User: What is the target?

Expert: It is a DUF3189 family protein from a Syntrophomonadaceae bacterium, possibly just one domain of it.

User: These are the starting sequences.

Target: MIIVLLGTTAVHQTMVAAYLYLNKINEVDFGRIEGYGDITLDDEGAPILIGADEAGNQVYTMGIGGNIEIGYRAITEFLQVMSVPVDTMLVYPVRMPGETIIWLIAKISRIPWGVGSVLNLNITKLIINRCIDSIHSTTEDLRLQVENRLGTGQQ

Minibinder: SEEQYKLYKKASKKASNLLRPDLKPHLYRELAAAGGDPGSEDNKKLINKITEKTVKPFKKILEHLFEKLMEYEEKKRGQ

The two are predicted to dock like this:
Amino acid sequence: MIIVLLGTTAVHQTMVAAYLYLNKINEVDFGRIEGYGDITLDDEGAPILIGADEAGNQVYTMGIGGNIEIGYRAITEFLQVMSVPVDTMLVYPVRMPGETIIWLIAKISRIPWGVGSVLNLNITKLIINRCIDSIHSTTEDLRLQVENRLGTGQQ
Amino acid sequence: SEEQYKLYKKASKKASNLLRPDLKPHLYRELAAAGGDPGSEDNKKLINKITEKTVKPFKKILEHLFEKLMEYEEKKRGQ
């Protein structure tokens, strides 16, 4: 199955959630997240492969812009019209307080020579650190959704 | 395949058309909260421009998803 984590960017809370889901980290450790905040990777919704879980499901992150809810609804309609089986692709919005601020910082960081790179590396980490419990809960909900899609959650 | 591509084009158009009805009311609410005049032709042009700048990149997002789906199906078929 393909797992796609949606965020306002592909390189912030989405990467943290992907790393936690894949058990690459057991707590938020930005130093162990390769490419965290690297806006050159967050290009026009290009999916970033983070890894595969133990069942072989491939995990990607995607940045879909400043309004995840509207974007997620449009993606859901797209998959429905395409008649994509529920066990082929799971699209999961990683929601957190401050997600729009992270997106704005990422846009500012594309301006060369500004303070945007400092904001991107420091302020986005502070925002995410204040939401660690929310991200852990999101990761556990994702595990349940994956189990349900693969039929292993029949309990 | 050519039939899957035609379905993708139809699906992409339908999904993109959902964005505009949701985005414009949202943008008009943001404009009003900032004290802007929704009756202004300059503000109407700005909202239309922001709407198209949001919808246009979203077609690329859907293209990326379609490419991943086709890659996955080809991999499954090769097994």
């Amino acid at each position: 199955m393909i797992i796609v984590l949606l965020g306002t960017t592909a390189v912030h809370q989405t990467m943290v959630a992907a790393y936690l889901y894949l058990n690459k980290i057991n707590e938020v450790d930005f130093g162990r997240i390769e490419g965290y905040g690297d806006i050159t990777l967050d290009d026009e919704g290009a999916p970033i492969l983070i890894g595969a879980d133990e069942a072989g499901n491939q995990v990607y992150t995607m940045g879909i812009g400043g309004n995840i809810e509207i974007g997620y609804r449009a993606i859901t309609e797209f998959l429905q019209v395409m008649s994509v089986p529920v066990d082929t692709m799971l699209v999961y919005p990683v929601r957190m307080p401050g997600e729009t601020i992270i997106w704005l910082i990422a846009k500012i960081s594309r301006i060369p020579w500004g303070v945007g790179s400092v904001l991107n590396l420091n302020i986005t980490k502070l925002i995410i650190n204040r939401c660690i419990d929310s991200i852990h809960s999101t990761t556990e909900d994702l595990r349940l959704q994956v189990e349900n899609r693969l039929g292993t959650g029949q309990q | 395949s050519e039939e899957q591509y035609k379905l993708y084009k139809k699906a992409s158009k339908k999904a993109s058309n959902l964005l505009r009805p949701d985005l414009k009311p949202h943008l008009y609410r943001e404009l009003a909260a900032a004290g802007g005049d929704p009756g202004s032709e300059d503000n109407k042009k700005l909202i239309n421009k922001i709407t198209e700048k949001t919808v246009k990149p979203f077609k690329k997002i859907l293209e990326h998803l379609f490419e991943k789906l086709m890659e996955y199906e080809e991999k499954k078929r090769g097994q």

Where do they meet?

Expert: The largely hydrophobic site includes a target helix carrying Ile70, Ala74, Phe78 and Met82, strand residues such as Met62 and Met89, and a loop from Glu44 to Pro47. The binder lies against it with two helices. All structures and binding effects here are computed estimates, untested by experiment. Each mutant is compared with the reference, the best design so far.

User: What do L7V in helix 1 and F66A in helix 2 do?

Expert: The mutant ranks far lower. Both original side chains rest on the target's Met82. Val7 still does, but Ala66 only grazes the target's Phe78. Removing the aromatic ring plausibly leaves Met82 poorly covered, though either substitution could contribute.

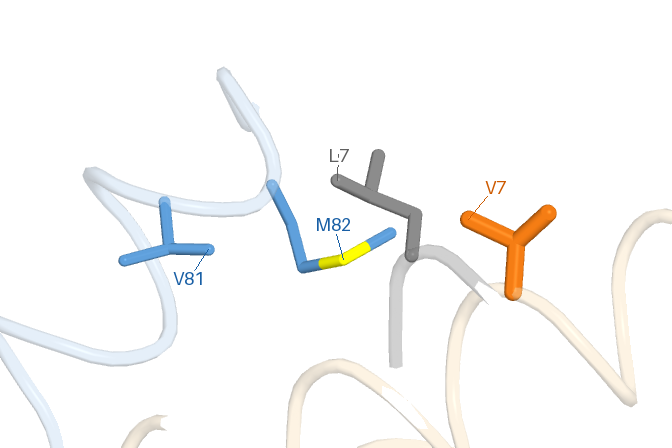
L7V near Val81 and Met82, with the old side chain gray, the new one orange and target residues blue. These views use one predicted model apiece and draw its polar contacts as dashes; the discussion ignores those that don't recur across predictions.

User: And K14M with H64L?

Expert: Predicted binding is greatly reduced. In the reference, Lys14 lies against the target's Val81, while His64 hydrogen-bonds to the backbone of its Glu44 and rests along that loop. Leucine cannot make that bond, but the mutant has no reliable modelled position on the target, so the cause is uncertain.

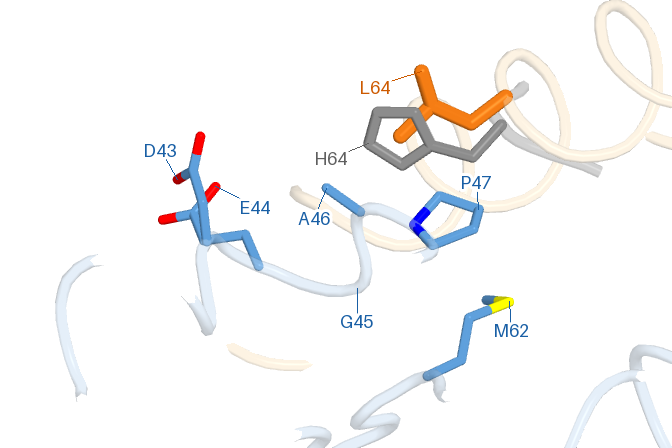
H64L beside the target loop from Asp43 to Pro47.

User: How about A15Q and L19I, both in helix 1?

Expert: The mutant scores below the reference. Gln15 keeps alanine's contacts with the target's Ala74 and Phe78 and adds a hydrogen bond to Glu77. Ile19 retains the target's Ala74 but loses Ile70. The new bond may not repay the lost packing, or glutamine may fit awkwardly.

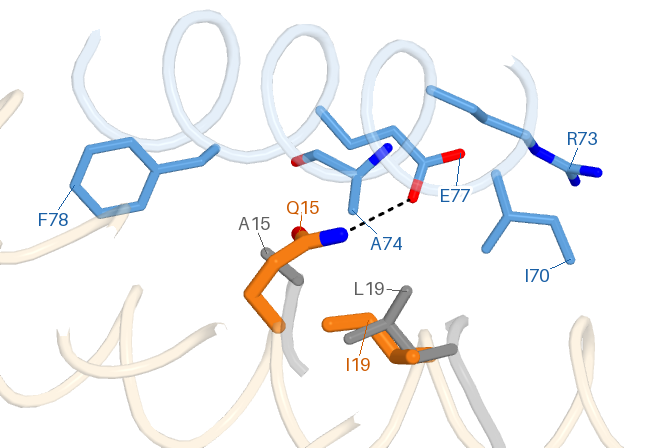
A15Q and L19I with the target's Ile70, Ala74, Glu77 and Phe78.

User: What happens with L65F and F66M?

Expert: The modelled interaction gets weaker. Leu65 sits among the target's Val4, Met62, Ile75 and Met89; phenylalanine keeps these and reaches Val91. Met66 stays on the target's Met82, while the binder's Leu62 loses Ile75. Crowding at position 65 or the missing ring at 66 could be responsible.

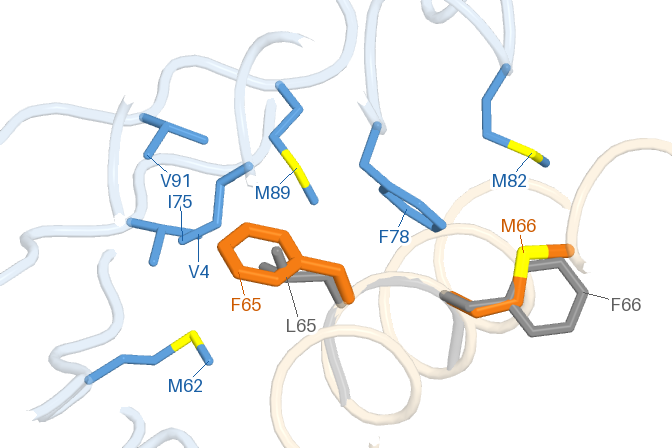
L65F and F66M among the target's Val4, Met62, Ile75, Met82, Met89 and Val91.

User: What about Q4A and S16V in helix 1?

Expert: This mutant ranks higher and becomes the reference. Position 4 only brushes the target's Met82 before and after, and position 16 has no lasting target contact. The contacts do not explain the gain, though alanine's preference for helices might help the binder's fold.

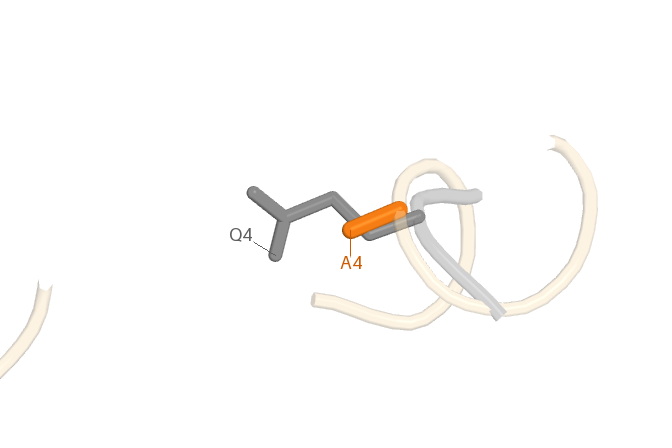
Q4A, with no target residue close enough to be drawn.

User: And A4L with F66L?

Expert: The pair is predicted to diminish binding. Leu4 remains marginal to the interface, and Leu66 only skims the target's Met82, where phenylalanine packs against it. A smaller hydrophobic side chain seems a poor replacement for that ring, although its effect is not isolated.

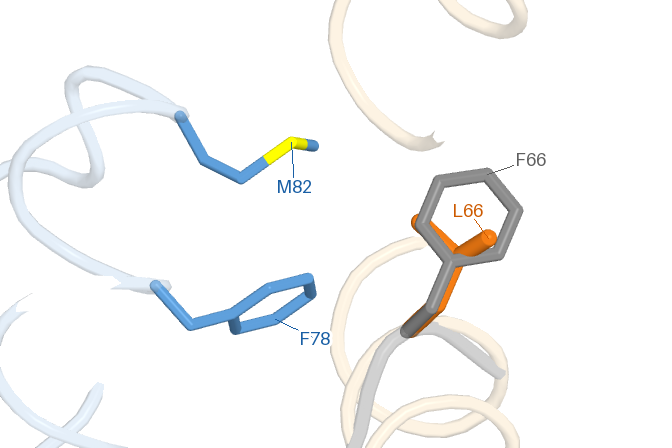
F66L near the target's Phe78 and Met82.

User: What do S12E and L62D do?

Expert: Predicted binding is reduced. Glu12, like the serine, hardly reaches the target's Phe78. Leu62 contacts the target's Ile75 and Phe78, whereas Asp62 keeps only Phe78. Aspartate is short, charged and a poor helix former, which may suit this hydrophobic spot badly, but Glu12 could share the cost.

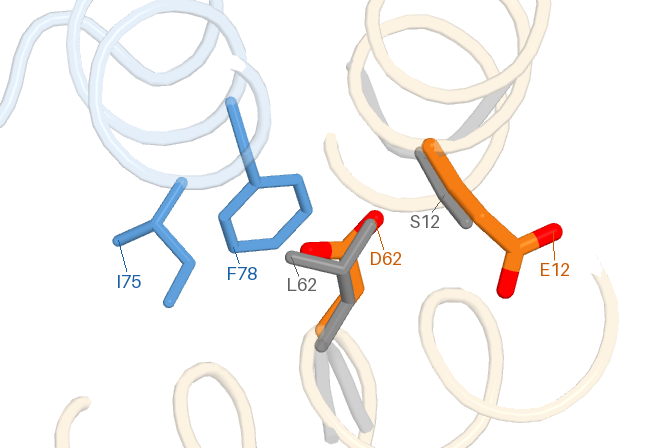
L62D and S12E near the target's Ile75 and Phe78.

User: How do the larger side chains of L19Y and F58W fare?

Expert: The mutant scores far below the reference. Tyr19 adds the target's Ala74 to leucine's contact with Ile70. Phe58 lies across the target's Gly71, Ala74 and Ile75, but Trp58 retains only Gly71. Tryptophan may be too bulky to settle against that helix; tyrosine's hydroxyl could also be unwelcome.

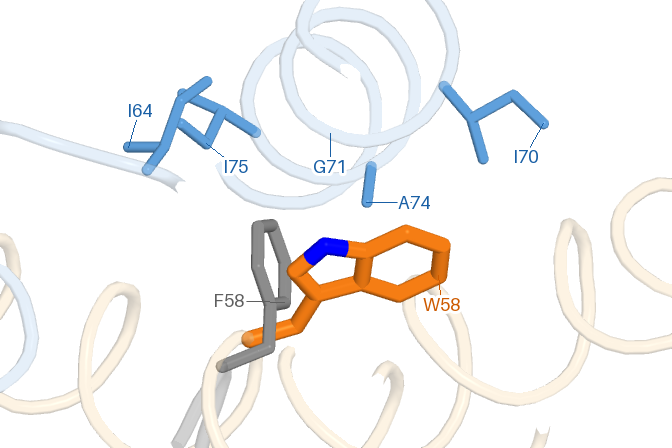
F58W with the target's Ile64, Gly71, Ala74 and Ile75.

User: What about P57S and K68M in helix 2?

Expert: The modelled interaction gets stronger, and the new reference carries both. Ser57 gives up proline's faint contact with the target's Glu44. Met68 keeps lysine's contacts with the target's Pro47 and Tyr60 and adds Ile2 and Met89. A flexible, uncharged side chain probably suits this hydrophobic patch, while removing proline may regularize the helix.

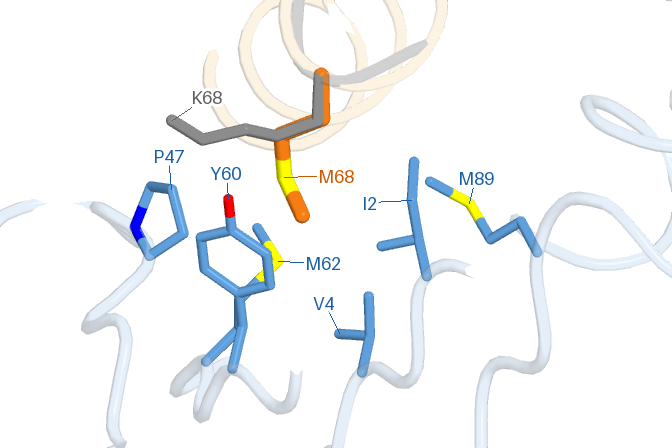
K68M among the target's Ile2, Pro47, Tyr60 and Met89.

User: And P21S with K60D?

Expert: Predicted binding is improved, so this mutant takes over as the reference. Neither residue at position 21 steadily contacts the target. Lys60 just reaches the target's Glu44, and Asp60 puts a like charge near it, which would normally be unfavorable. These contacts leave the gain unexplained. Losing another helical proline may help, as may the new contact between the binder's Ile61 and the target's Met62.

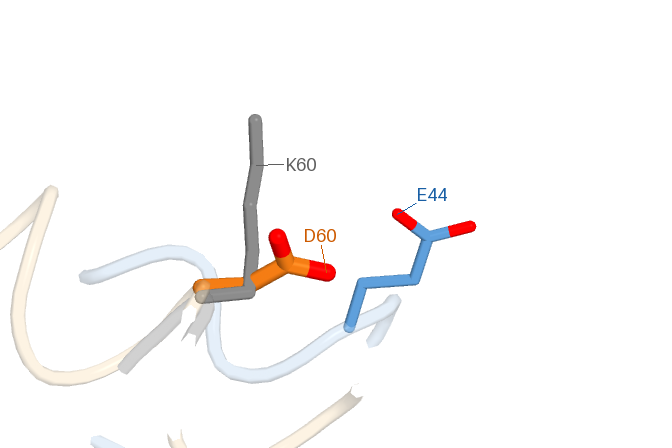
K60D near the target's Glu44.

User: What happens with L62E and K75T?

Expert: Predicted binding is essentially unchanged, and neither substitution is kept. In this reference, Leu62 contacts only the target's Phe78, and so does Glu62. Binder position 75 stays off the interface. Glutamate's longer chain may supply packing while holding its charge away, so an acidic residue at 62 appears tolerable.

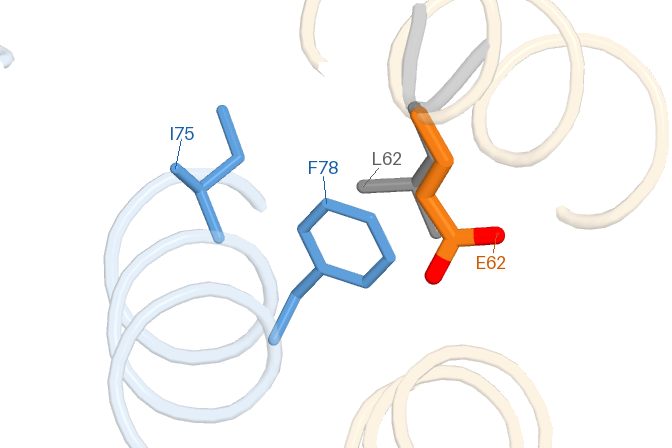
L62E beside the target's Ile75 and Phe78.

User: How about L7Y and Y8L, which swap two neighbors?

Expert: The mutant ranks lower. Leu7 and Tyr8 both pack against the target's Met82. After the swap, Tyr7 scarcely reaches it and Leu8 holds only the target's Phe78. The composition is identical, so placement appears to matter, probably for covering Met82.

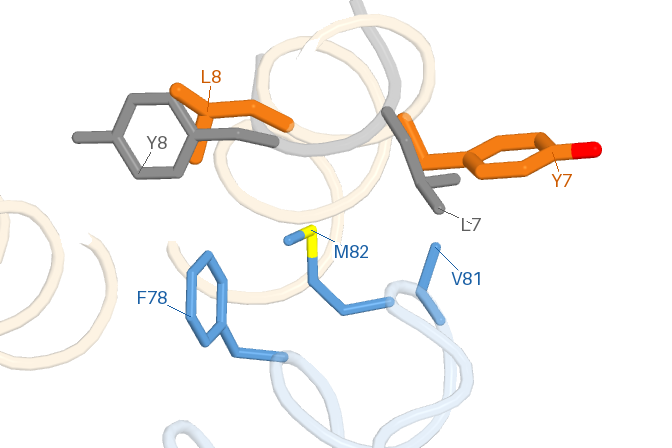
Y8L and L7Y with the target's Phe78, Val81 and Met82.

User: And A11Y with D22Y?

Expert: The modelled interaction gets much weaker. Tyr11 meets the target's Phe78, Val81 and Met82, as alanine does, but the binder's Tyr8 loses Met82 and its Lys14 loses Val81. The ring may wedge the helices apart. Tyr22 stays on the target's Ile70 but gives up aspartate's salt bridge to Arg73, another possible cost.

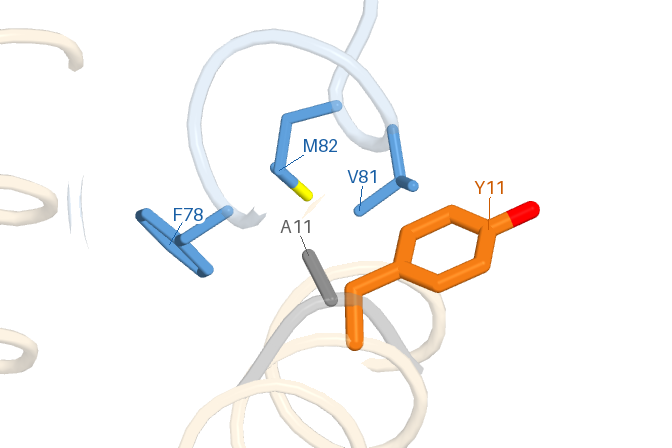
A11Y against the target's Phe78, Val81 and Met82.

User: What do D22L and L69Y do?

Expert: The mutant ranks about level with the reference, which stays. Leu22 keeps the target's Ile70 and replaces the salt bridge with packing against Arg73. Tyr69 retains the target's Val84 and trades Met89 for Met82, Pro85 and Thr88. The salt bridge thus looks replaceable, unless the two effects cancel.

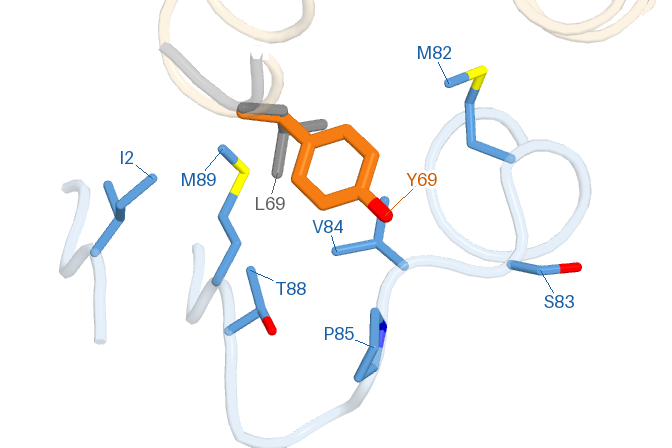
L69Y among the target's Met82, Val84, Pro85, Thr88 and Met89.

User: What about A15F and L18Y?

Expert: They are predicted to diminish binding sharply. Ala15 rests on the target's Phe78, while Phe15 meets Ala74 instead. Tyr18 loses leucine's contact with the target's Glu77, and the binder's Leu19 lets go of Ile70 and Ala74. Extra bulk here likely lifts helix 1 away from the target.

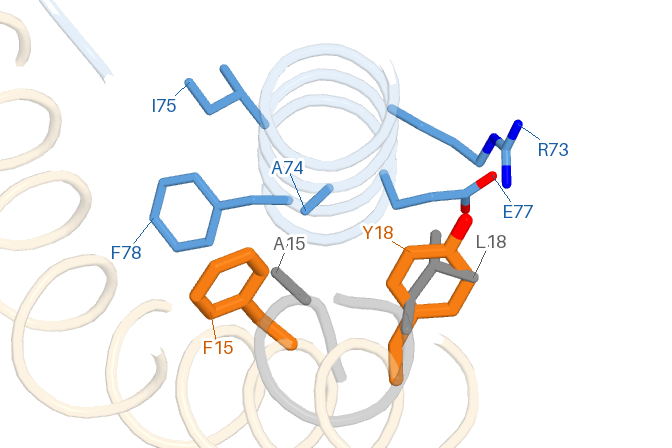
A15F and L18Y along the target's Ala74, Glu77 and Phe78.

User: And L19F with K24R?

Expert: Predicted binding hardly changes, so neither is carried forward. Phe19 keeps leucine's contacts with the target's Ile70 and Ala74 and adds Gly71, while position 24 remains off the interface. The binder's His26 loses a hydrogen bond to the target's Asn67. A ring seems to fit at 19, so bulk there is unlikely by itself to explain the Tyr19 mutant.

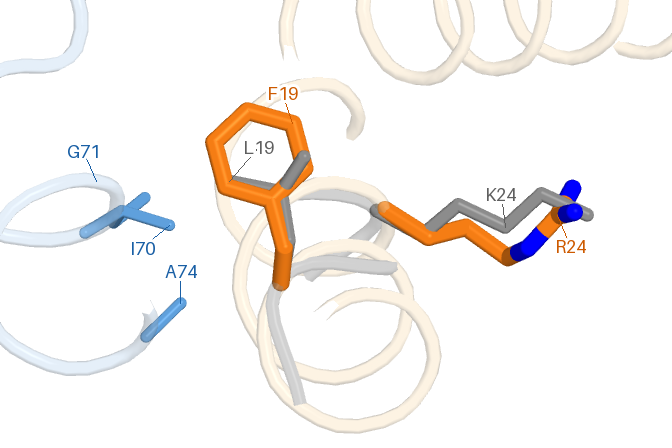
L19F and K24R, with the target's Ile70, Gly71 and Ala74.

User: How do L23F and L62S fare?

Expert: The mutant ranks much lower. Leu23 only grazes the target's Ile70; Phe23 packs against it and Asn67, while the binder's Asp22 loses Ile70. Ser62 still meets the target's Phe78, with less surface than leucine. Phe23 may displace its neighbor, or position 62 may need a longer side chain, as the aspartate and glutamate mutants also suggest.

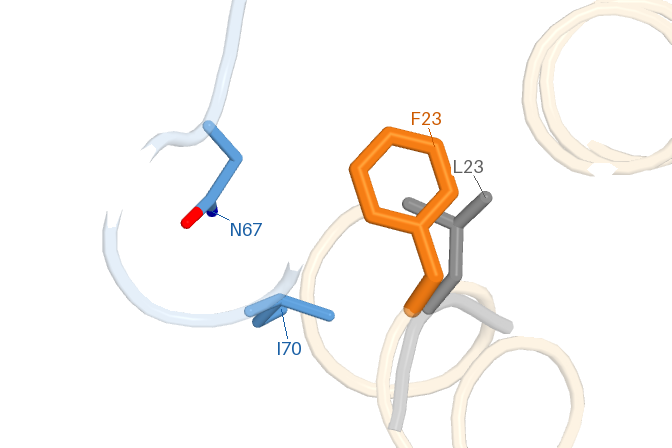
L23F beside the target's Asn67 and Ile70.

User: Which design is best overall?

Expert: The one carrying Q4A, S16V, P21S, P57S, K60D and K68M. It ranks far higher than the start, with a confidently predicted interface.

Its sequence is: SEEAYKLYKKASKKAVNLLRSDLKPHLYRELAAAGGDPGSEDNKKLINKITEKTVKSFKDILEHLFEMLMEYEEKKRGQ

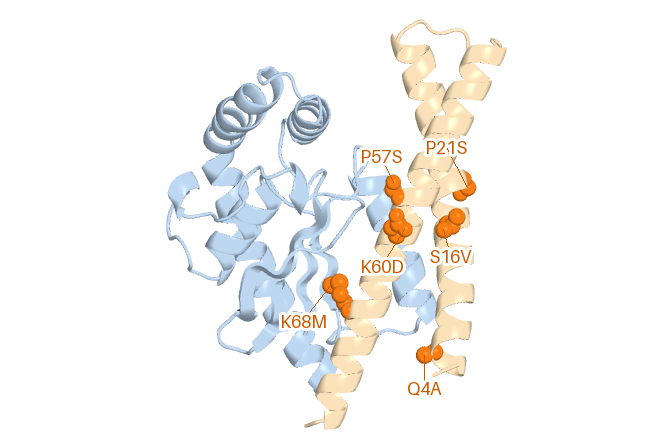
The final complex, with the target pale blue, the binder pale orange and side chains that differ from the start as orange spheres.

User: What does this target want from a binder?

Expert: The predictions favor closely fitted hydrophobic packing, though paired substitutions make individual preferences inferences. On helix 1, they favor Leu7 and Tyr8 over the target's Met82, small alanines at 11 and 15 against its Phe78, and leucine at 18. Position 19 takes leucine or phenylalanine, and 22 aspartate or leucine.

On helix 2, they favor phenylalanine at 58 and 66, leucine at 65 and methionine at 68, the last two reaching the target's strands. Position 62 accepts leucine or glutamate, and 69 leucine or tyrosine. His64 lines the target's loop around Pro47, and Tyr72, never varied, hydrogen-bonds to the backbone of its Met1.

The predictions argue against bulk at 11 and 15, tryptophan at 58, short polar residues at 62, uncovering the target's Met82 and, tentatively, prolines within the binder's helices.